# A minibinder on a flavodoxin-like domain, substitution by substitution

The surface this binder covers is a helix and its neighboring loops on a flavodoxin-like domain-containing protein from Methanobacteriaceae. Exposed hydrophobic side chains lie there among lysines and arginines. The binder is a helical miniprotein of 90 residues. All the complexes here are modeled, and the binding outcomes are predictions drawn from them, not measurements.

Target: MSILVAYYSRTNVTKKVAESIANQLDADIEEIVPKVKYDGKIGYMRGGKDAISEKIIDLDSLKYNPADYDLIYLGTPVWAGRAATPVISYIKQNEGSFNDVKFFVTAGGSGFEGTIEQLGKYVGKAPLKTLSLTTKQVKRDEFKDELASFIE

Starting binder: DDELIQLFFKFMALQIEKAAKEGMSSEEFLKKKISGFDKDDPIYKEFMKAVKNQPKEELVKRFRKVLKKEGYSEEEIEEDAKDFEVQLDN

Backbone model:
């Protein structure tokens, strides 16, 4: 089984989860890199605006083609109750190229369900499994059991 | 570091989070984003009070300068500047 972990992360919380998955599965890993700047206070506002409007943006060149993989782990933080704009843009750019999917979502404390629902609508498939983790769980390394169940 | 422009971004971020918590759809957000949000919000009142006595053209120049300093493209600056001007007319 070939596995790809594709994710976007602004503050390295989602990245930490993505790297943990890829390391345990010995999977290829893709950081989704947007051409729009989302860091800092201005970037925080823009991220919320773009996410709630479901804007699609340009991405830097991708290293991997999701069509080459049996299972894709898609990872996103929650922005304004939705997936981060780079992740929905990645899904849209690769429309029709996803085999099986799993979703992992990070947030301060809310917006998980809406984000998972949006990801499923954009991919056009139900995920095999989902993982929702708070920022605190990730920073405190309090997700090993959840991660083990998720990657099974 | 233009404090007034930073206050605008803080205001916009808070308004977007409020809209998301209230379940605003993408379609509804796109139709309403130009008209502004909660006028009773203390941050909105503070921002609007601070801008009333300043030339609109100077405020837009300051806005563009802040975004350029932060590394945004001209296309991004122009999009955001239109939103900023709408809020100044609110």

At the start, the binder's helix 1 lies along target Ile42, Met45, Gly48 and Lys49 and reaches target Ala80. Helix 2 covers target Ile52 and Ser53, and the acidic helix 5 faces target Arg46, Lys49 and Lys55. Every substitution is in the binder, and each mutant is built on and compared with the baseline, the best design so far.

## Ala13Met, Lys32Arg and Glu79Lys

This mutant has methionine in place of Ala13, arginine in place of Lys32 and lysine in place of Glu79. Ala13 rests on target Met45, Lys32 has no steady partner, and Glu79 forms salt bridges with target Arg46 and Lys55. The binder's predicted hold on the target is much weaker. Met13 still meets Met45, but neither Arg32 nor Lys79 engages the target. Reversing a charge opposite a basic patch is a likely cost, though its share cannot be separated.

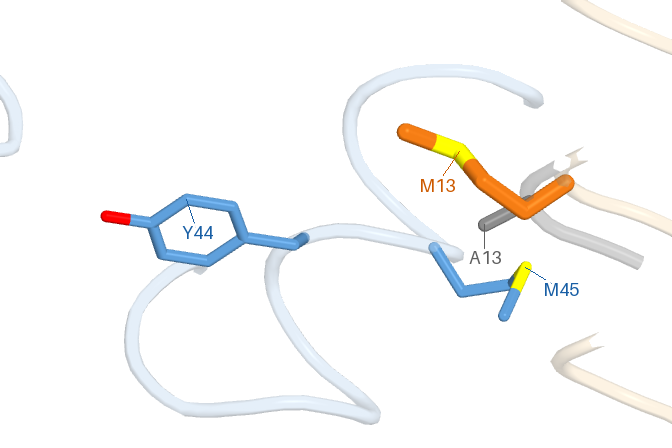
Methionine in place of Ala13 beside target Tyr44 and Met45, with the old side chain gray, the new one orange and target residues blue. The close-ups each come from a single predicted structure, whose polar contacts are dashed; the text goes by what most predictions agree on, which may be fewer bonds.

## Leu30Arg

Arginine goes in place of Leu30, which leans on target Ser53 from helix 2. The predicted effect on binding is favorable, and this becomes the baseline. Arg30 keeps that packing and adds a hydrogen bond to the Ser53 backbone. Binder Ser26 switches its hydrogen bond to target Glu54, while binder Gln6 and Ile16 pick up target Ile42 and Ile52, respectively. The gain may come from the new bond or from this wider adjustment.

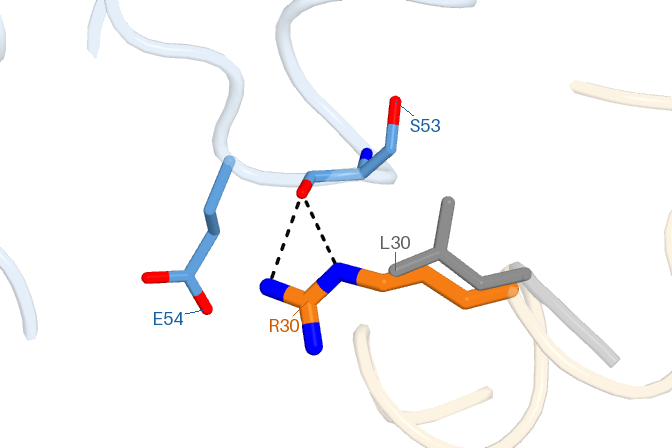
Arginine in place of Leu30, with target Ser53 and Glu54.

## Glu17Lys

Lysine goes in place of Glu17, a helix 1 residue that only grazes target Ala80. Compared with the baseline, it produces much looser predicted binding. Lys17 finds no steady partner, so the contacts do not explain the loss. Added positive charge near a basic surface is one possibility.

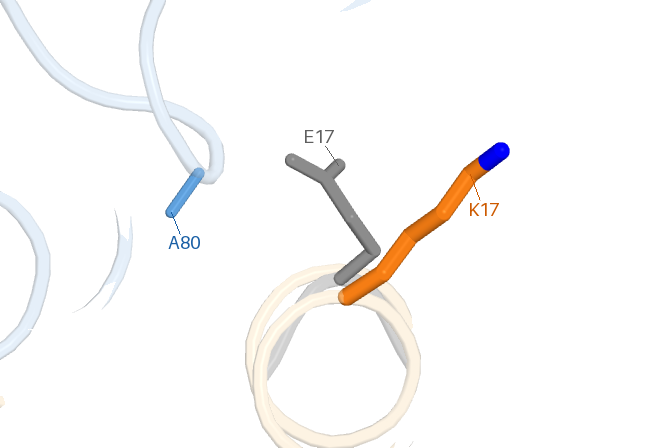
Lysine in place of Glu17, with target Ala80.

## Gln6Asp

Here aspartate stands in place of Gln6, which touches target Ile42 from helix 1. Carrying it, the binder is expected to attach about as firmly, and the baseline stays. Asp6 forms a salt bridge with target Lys41, but binder Glu76 loses its bridges to target Arg46 and Lys55. The gains and losses may cancel.

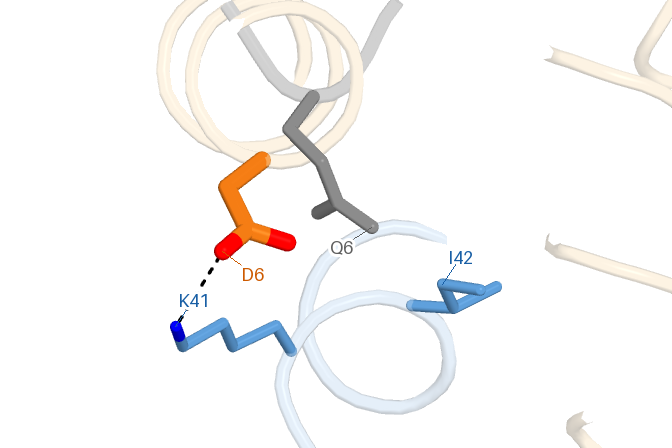
Aspartate in place of Gln6, with target Lys41 and Ile42.

## Met24His, Phe29Tyr and Arg30Lys

This mutant puts histidine in place of Met24, tyrosine in place of Phe29 and lysine in place of Arg30. Met24, in a loop, bonds through its backbone to target Arg82; Phe29 covers target Lys49, Ile52 and Ser53; Arg30 bonds to the Ser53 backbone. Predicted affinity is severely compromised. His24 keeps its backbone bond, but Tyr29 leaves Lys49 and Lys30 packs without a hydrogen bond. Poorer seating of helix 2 is plausible, with no single substitution identifiable as the cause.

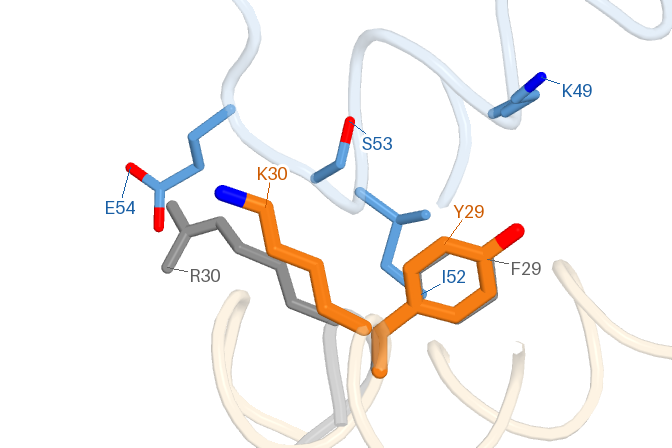
Tyrosine in place of Phe29 and lysine in place of Arg30, with target Lys49, Ile52, Ser53 and Glu54.

## Ala13Ser

The change is serine in place of Ala13, whose methyl group sits against target Met45. The modeled hold becomes looser. Ser13 hardly reaches Met45, suggesting that a hydroxyl is a poor partner for this nonpolar side chain.

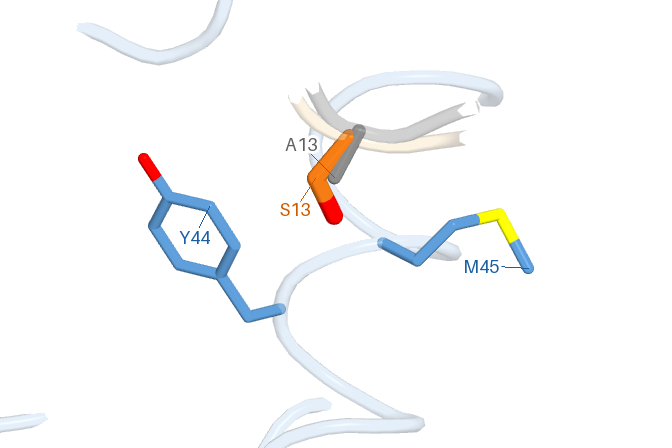
Serine in place of Ala13, with target Tyr44 and Met45.

## Met12Gly, Tyr72Trp and Glu76Gln

Now we have glycine in place of Met12, tryptophan in place of Tyr72 and glutamine in place of Glu76. Met12 touches target Met45, the loop residue Tyr72 lies on target Arg46, and Glu76 pairs with target Arg46 and Lys55. In this mutant the computed hold is far weaker. Trp72 spreads over target Val36, Lys37, Ile42, Gly43 and Arg46, but Gly12 scarcely meets Met45 and Gln76 makes no salt bridges. Lost packing, lost charge and glycine's tendency to destabilize helices could all contribute.

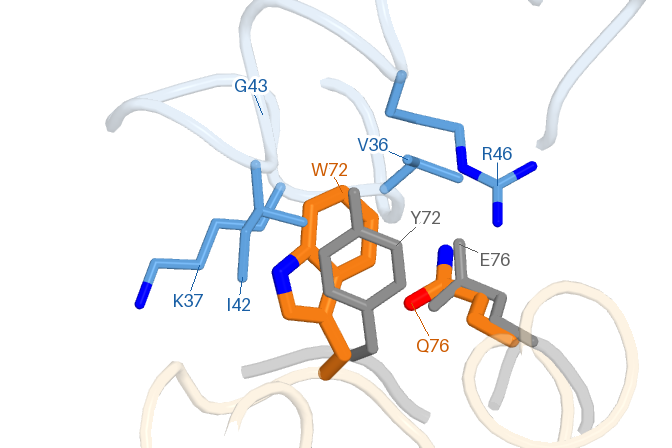
Tryptophan in place of Tyr72 and glutamine in place of Glu76, with target Val36, Lys37, Ile42 and Arg46 and the old binder laid onto the new pose.

## Ile16Tyr, Ala20Ser and Glu76Trp

This mutant carries tyrosine in place of Ile16, serine in place of Ala20 and tryptophan in place of Glu76. Ile16 nestles among target Met45, Gly48, Lys49 and Ile52; Ala20 meets target Ala80; Glu76 bridges to target Arg46 and Lys55. The predicted effect is strongly unfavorable for binding. Ser20 gains hydrogen bonds to target Ala80 and Arg82, but Tyr16 loses Ile52 and Trp76 trades salt bridges for packing. Crowding and lost charge pairing may together outweigh the new bonds.

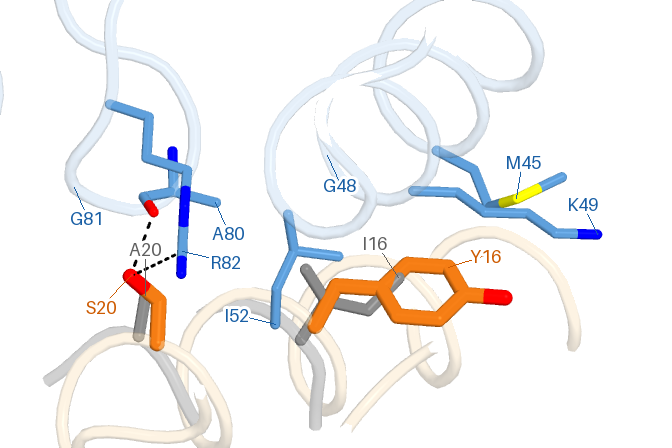
Tyrosine in place of Ile16 and serine in place of Ala20, with target Met45, Gly48, Lys49, Ile52, Ala80 and Arg82.

## Ala13Ile, Ala20Asn and Tyr72Trp

Isoleucine goes in place of Ala13, asparagine in place of Ala20 and tryptophan in place of Tyr72. The old residues touch target Met45, Ala80 and Arg46, respectively. Against the baseline, the combination gives looser predicted binding. Ile13 adds target Tyr44, Asn20 keeps Ala80, and Trp72 adds target Ile42, Met45 and Lys49. These broader contacts do not explain the loss, although binder Lys33 now approaches the like-charged Lys49.

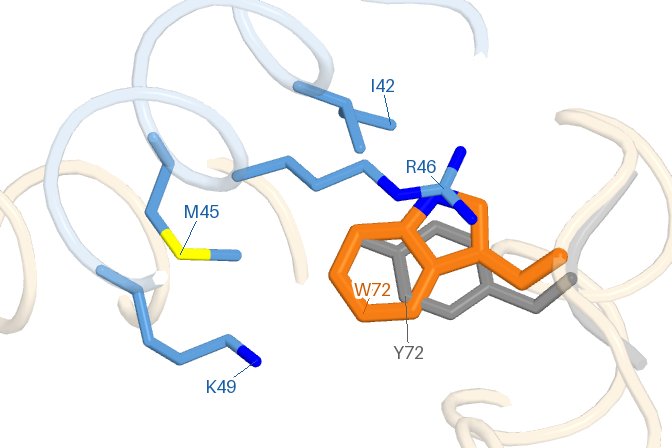
Tryptophan in place of Tyr72, with target Ile42, Met45, Arg46 and Lys49.

## Phe29Met

Methionine stands in place of Phe29, the ring over target Lys49, Ile52 and Ser53. With it, the binder is predicted to attach less firmly. Met29 reaches the same residues, but binder Met24 loses its bond to target Arg82, and binder Asp80 its bridge to Lys49. A flexible chain probably seats this region less well than the ring.

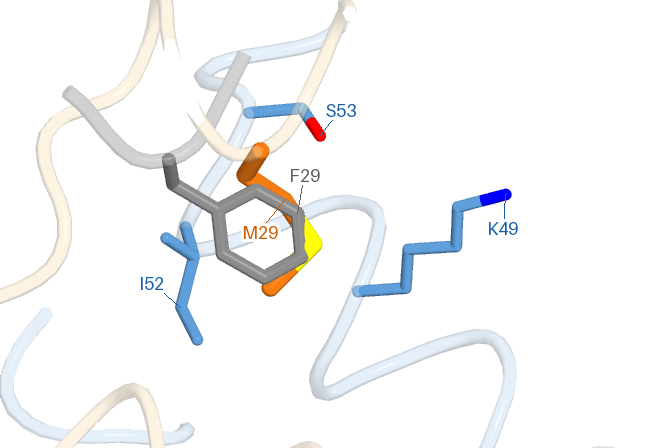
Methionine in place of Phe29, with target Lys49, Ile52 and Ser53.

## Phe9Met

Methionine goes in place of Phe9, which covers target Ile42 and Met45 from helix 1. Predicted affinity is compromised. Met9 retains both partners, while binder Gln6 loses Ile42. The broad, rigid ring seems the better cover for this hydrophobic patch.

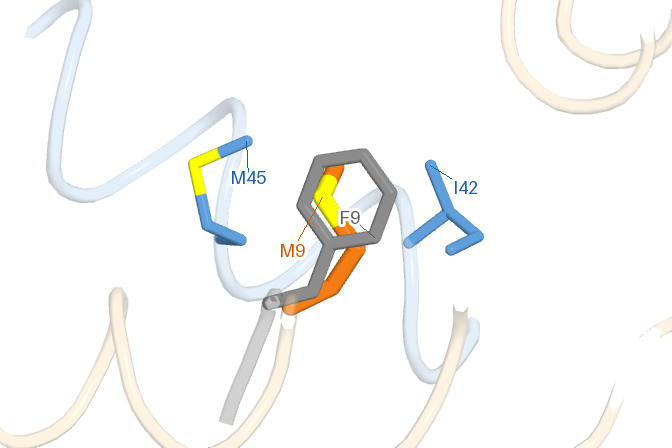
Methionine in place of Phe9, with target Ile42 and Met45.

## Phe9Tyr, Met24Phe and Arg30Ile

The substitutions are tyrosine in place of Phe9, phenylalanine in place of Met24 and isoleucine in place of Arg30. Phe9 lies on target Ile42 and Met45, while Met24 and Arg30 hydrogen-bond to target Arg82 and Ser53, respectively. The predicted hold becomes far looser. The mutant cannot be placed reliably on the target, so there are no contacts to explain why.

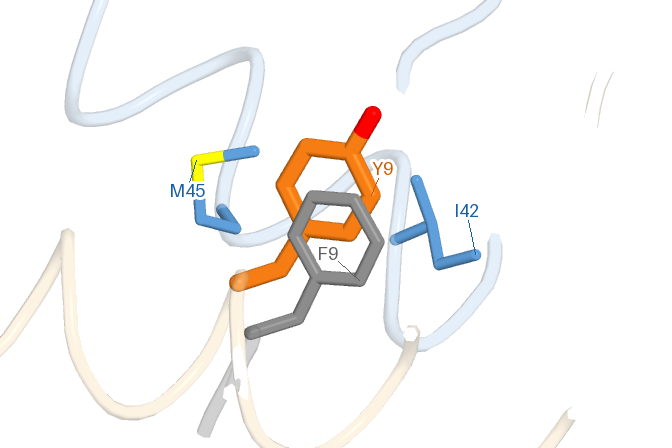
Tyrosine in place of Phe9, with target Ile42 and Met45 and the mutant laid onto the earlier design's pose.

## Ala20Val

Valine goes in place of Ala20, where helix 1 meets the target loop at Ala80. In this mutant the predicted hold is much weaker. Val20 still touches Ala80, and no lost contact accounts for the drop. A branched side chain may be too bulky here, and valine also favors helices less than alanine does.

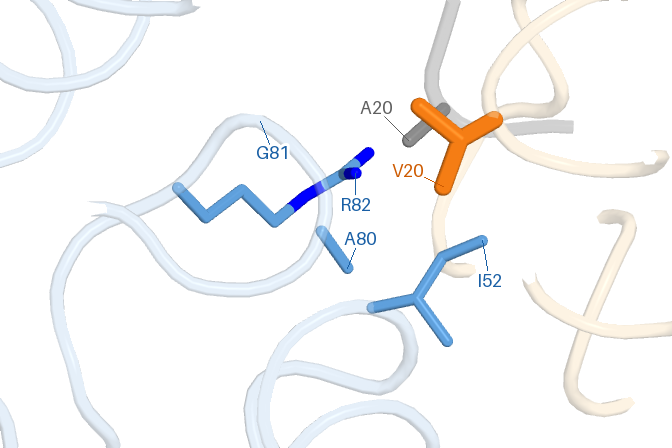
Valine in place of Ala20, with target Ile52, Ala80, Gly81 and Arg82.

## Ala20Leu

This time leucine stands in place of Ala20, at the same contact with target Ala80. The computed effect on binding is strongly unfavorable, and no trustworthy bound arrangement emerges. Since leucine is comfortable in helices, limited room is the likelier explanation for both this result and valine's.

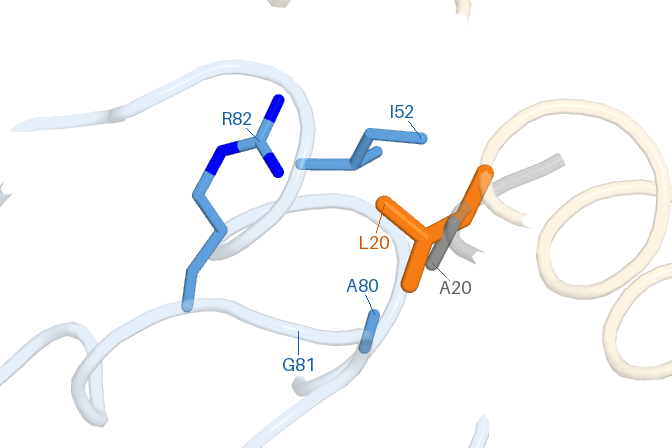
Leucine in place of Ala20, with target Ile52, Ala80, Gly81 and Arg82.

## Ser26Gly

Glycine goes in place of Ser26, which sits against target Ser53 and hydrogen-bonds to target Glu54. Relative to the baseline, it produces looser predicted binding. Gly26 only brushes target Ile52, Ser53 and Arg82. Losing the hydroxyl probably removes an anchor, and glycine may also loosen helix 2.

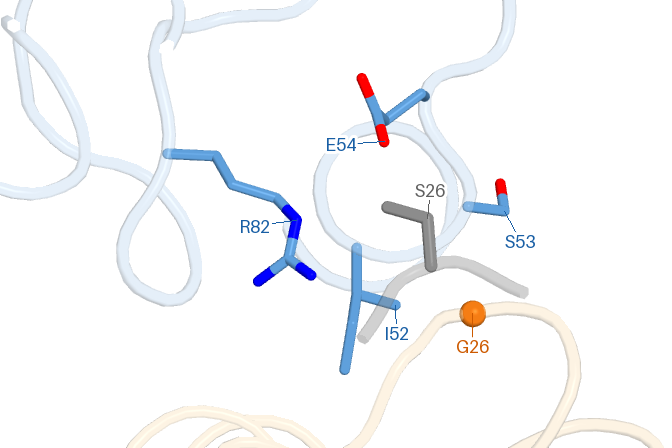
Glycine in place of Ser26, with target Ile52, Ser53, Glu54 and Arg82.

## Arg30Ile, Tyr72Phe and Asp80Glu

This mutant has isoleucine in place of Arg30, phenylalanine in place of Tyr72 and glutamate in place of Asp80. Arg30 bonds to target Ser53, Tyr72 lies on target Arg46, and Asp80 pairs with target Lys49. Carrying all three, the binder is expected to attach more firmly, and it becomes the baseline.

Ile30 packs against Ser53 without a hydrogen bond, so that bond is dispensable here. Phe72 adds target Lys37 and Ile42, and Glu80 bridges to both Arg46 and Lys49. Wider nonpolar packing and a longer acidic reach plausibly help, but the credit belongs to the set.

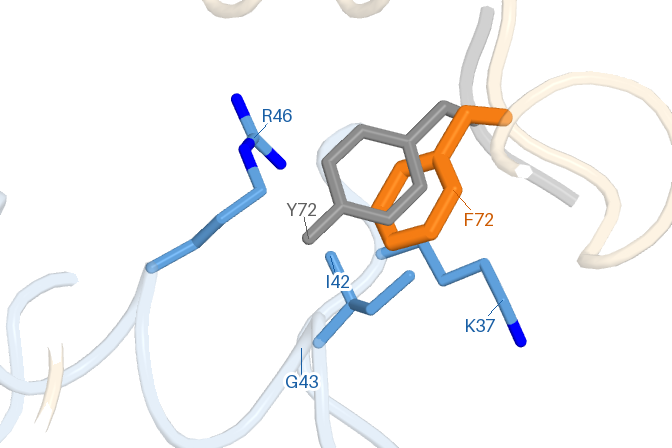
Phenylalanine in place of Tyr72, with target Lys37, Ile42, Gly43 and Arg46 and the old binder laid onto the new pose.

## Ile16Val

Valine goes in place of Ile16, which in this baseline touches target Met45, Gly48 and Lys49. Predicted affinity improves, and the substitution is kept. Val16 retains Gly48 and Lys49 and gives up Met45, which binder Ala13 now meets again; binder Leu67 also reaches target Ile42. Removing one carbon may let helix 1 settle better against the target helix.

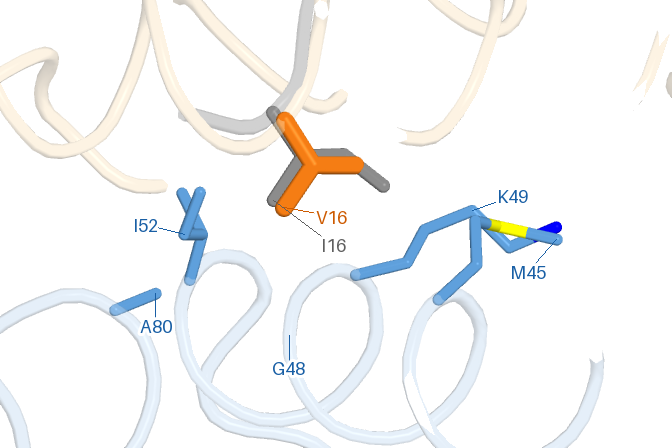
Valine in place of Ile16, with target Met45, Gly48, Lys49, Ile52 and Ala80.

## Ile16Val, Leu30Ile, Tyr72Phe and Asp80Glu together

The best design differs from the start by these four substitutions. Its predicted binding is far better, and its interface is modeled with confidence.

Final binder: DDELIQLFFKFMALQVEKAAKEGMSSEEFIKKKISGFDKDDPIYKEFMKAVKNQPKEELVKRFRKVLKKEGFSEEEIEEEAKDFEVQLDN

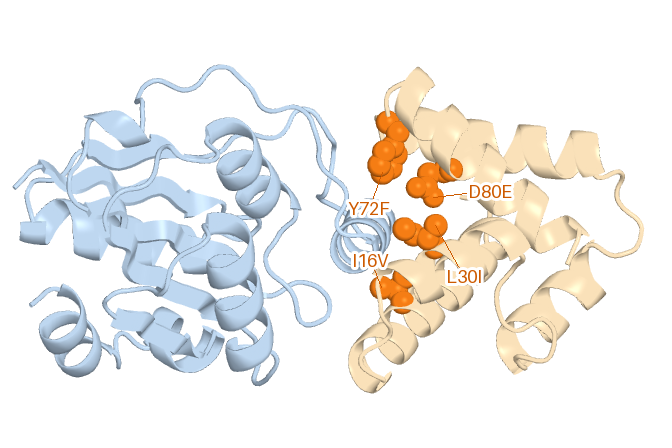
The whole final complex, with the target pale blue, the binder pale orange and side chains that differ from the start as orange spheres.

## What this target wants from a binder

The predictions favor a closely fitted nonpolar face on the binder's helix 1: phenylalanine at 9 over target Ile42 and Met45, with binder Met12 and Ala13 alongside. Valine suits position 16 opposite target Gly48, and alanine suits position 20 against target Ala80. On helix 2 they favor serine at 26 for hydrogen bonding and phenylalanine at 29 over target Lys49 and Ile52. Position 30 can carry arginine or, in the final combination, isoleucine.

Around this core, the favored design has phenylalanine at 72 against target Lys37, Ile42 and Arg46, and acids at 76, 79, 80 and 83 facing target Arg46, Lys49 and Lys55. Support for these comes from modeled contacts and combined substitutions, so their individual worth is uncertain.

The predictions argue against bulk at binder position 20, serine at 13, glycine at 26, methionine for the rings at 9 and 29, and lysine for the glutamate at 17 and probably at 79. Larger side chains can touch more of this target without improving predicted binding; close fit and complementary charge appear to matter more.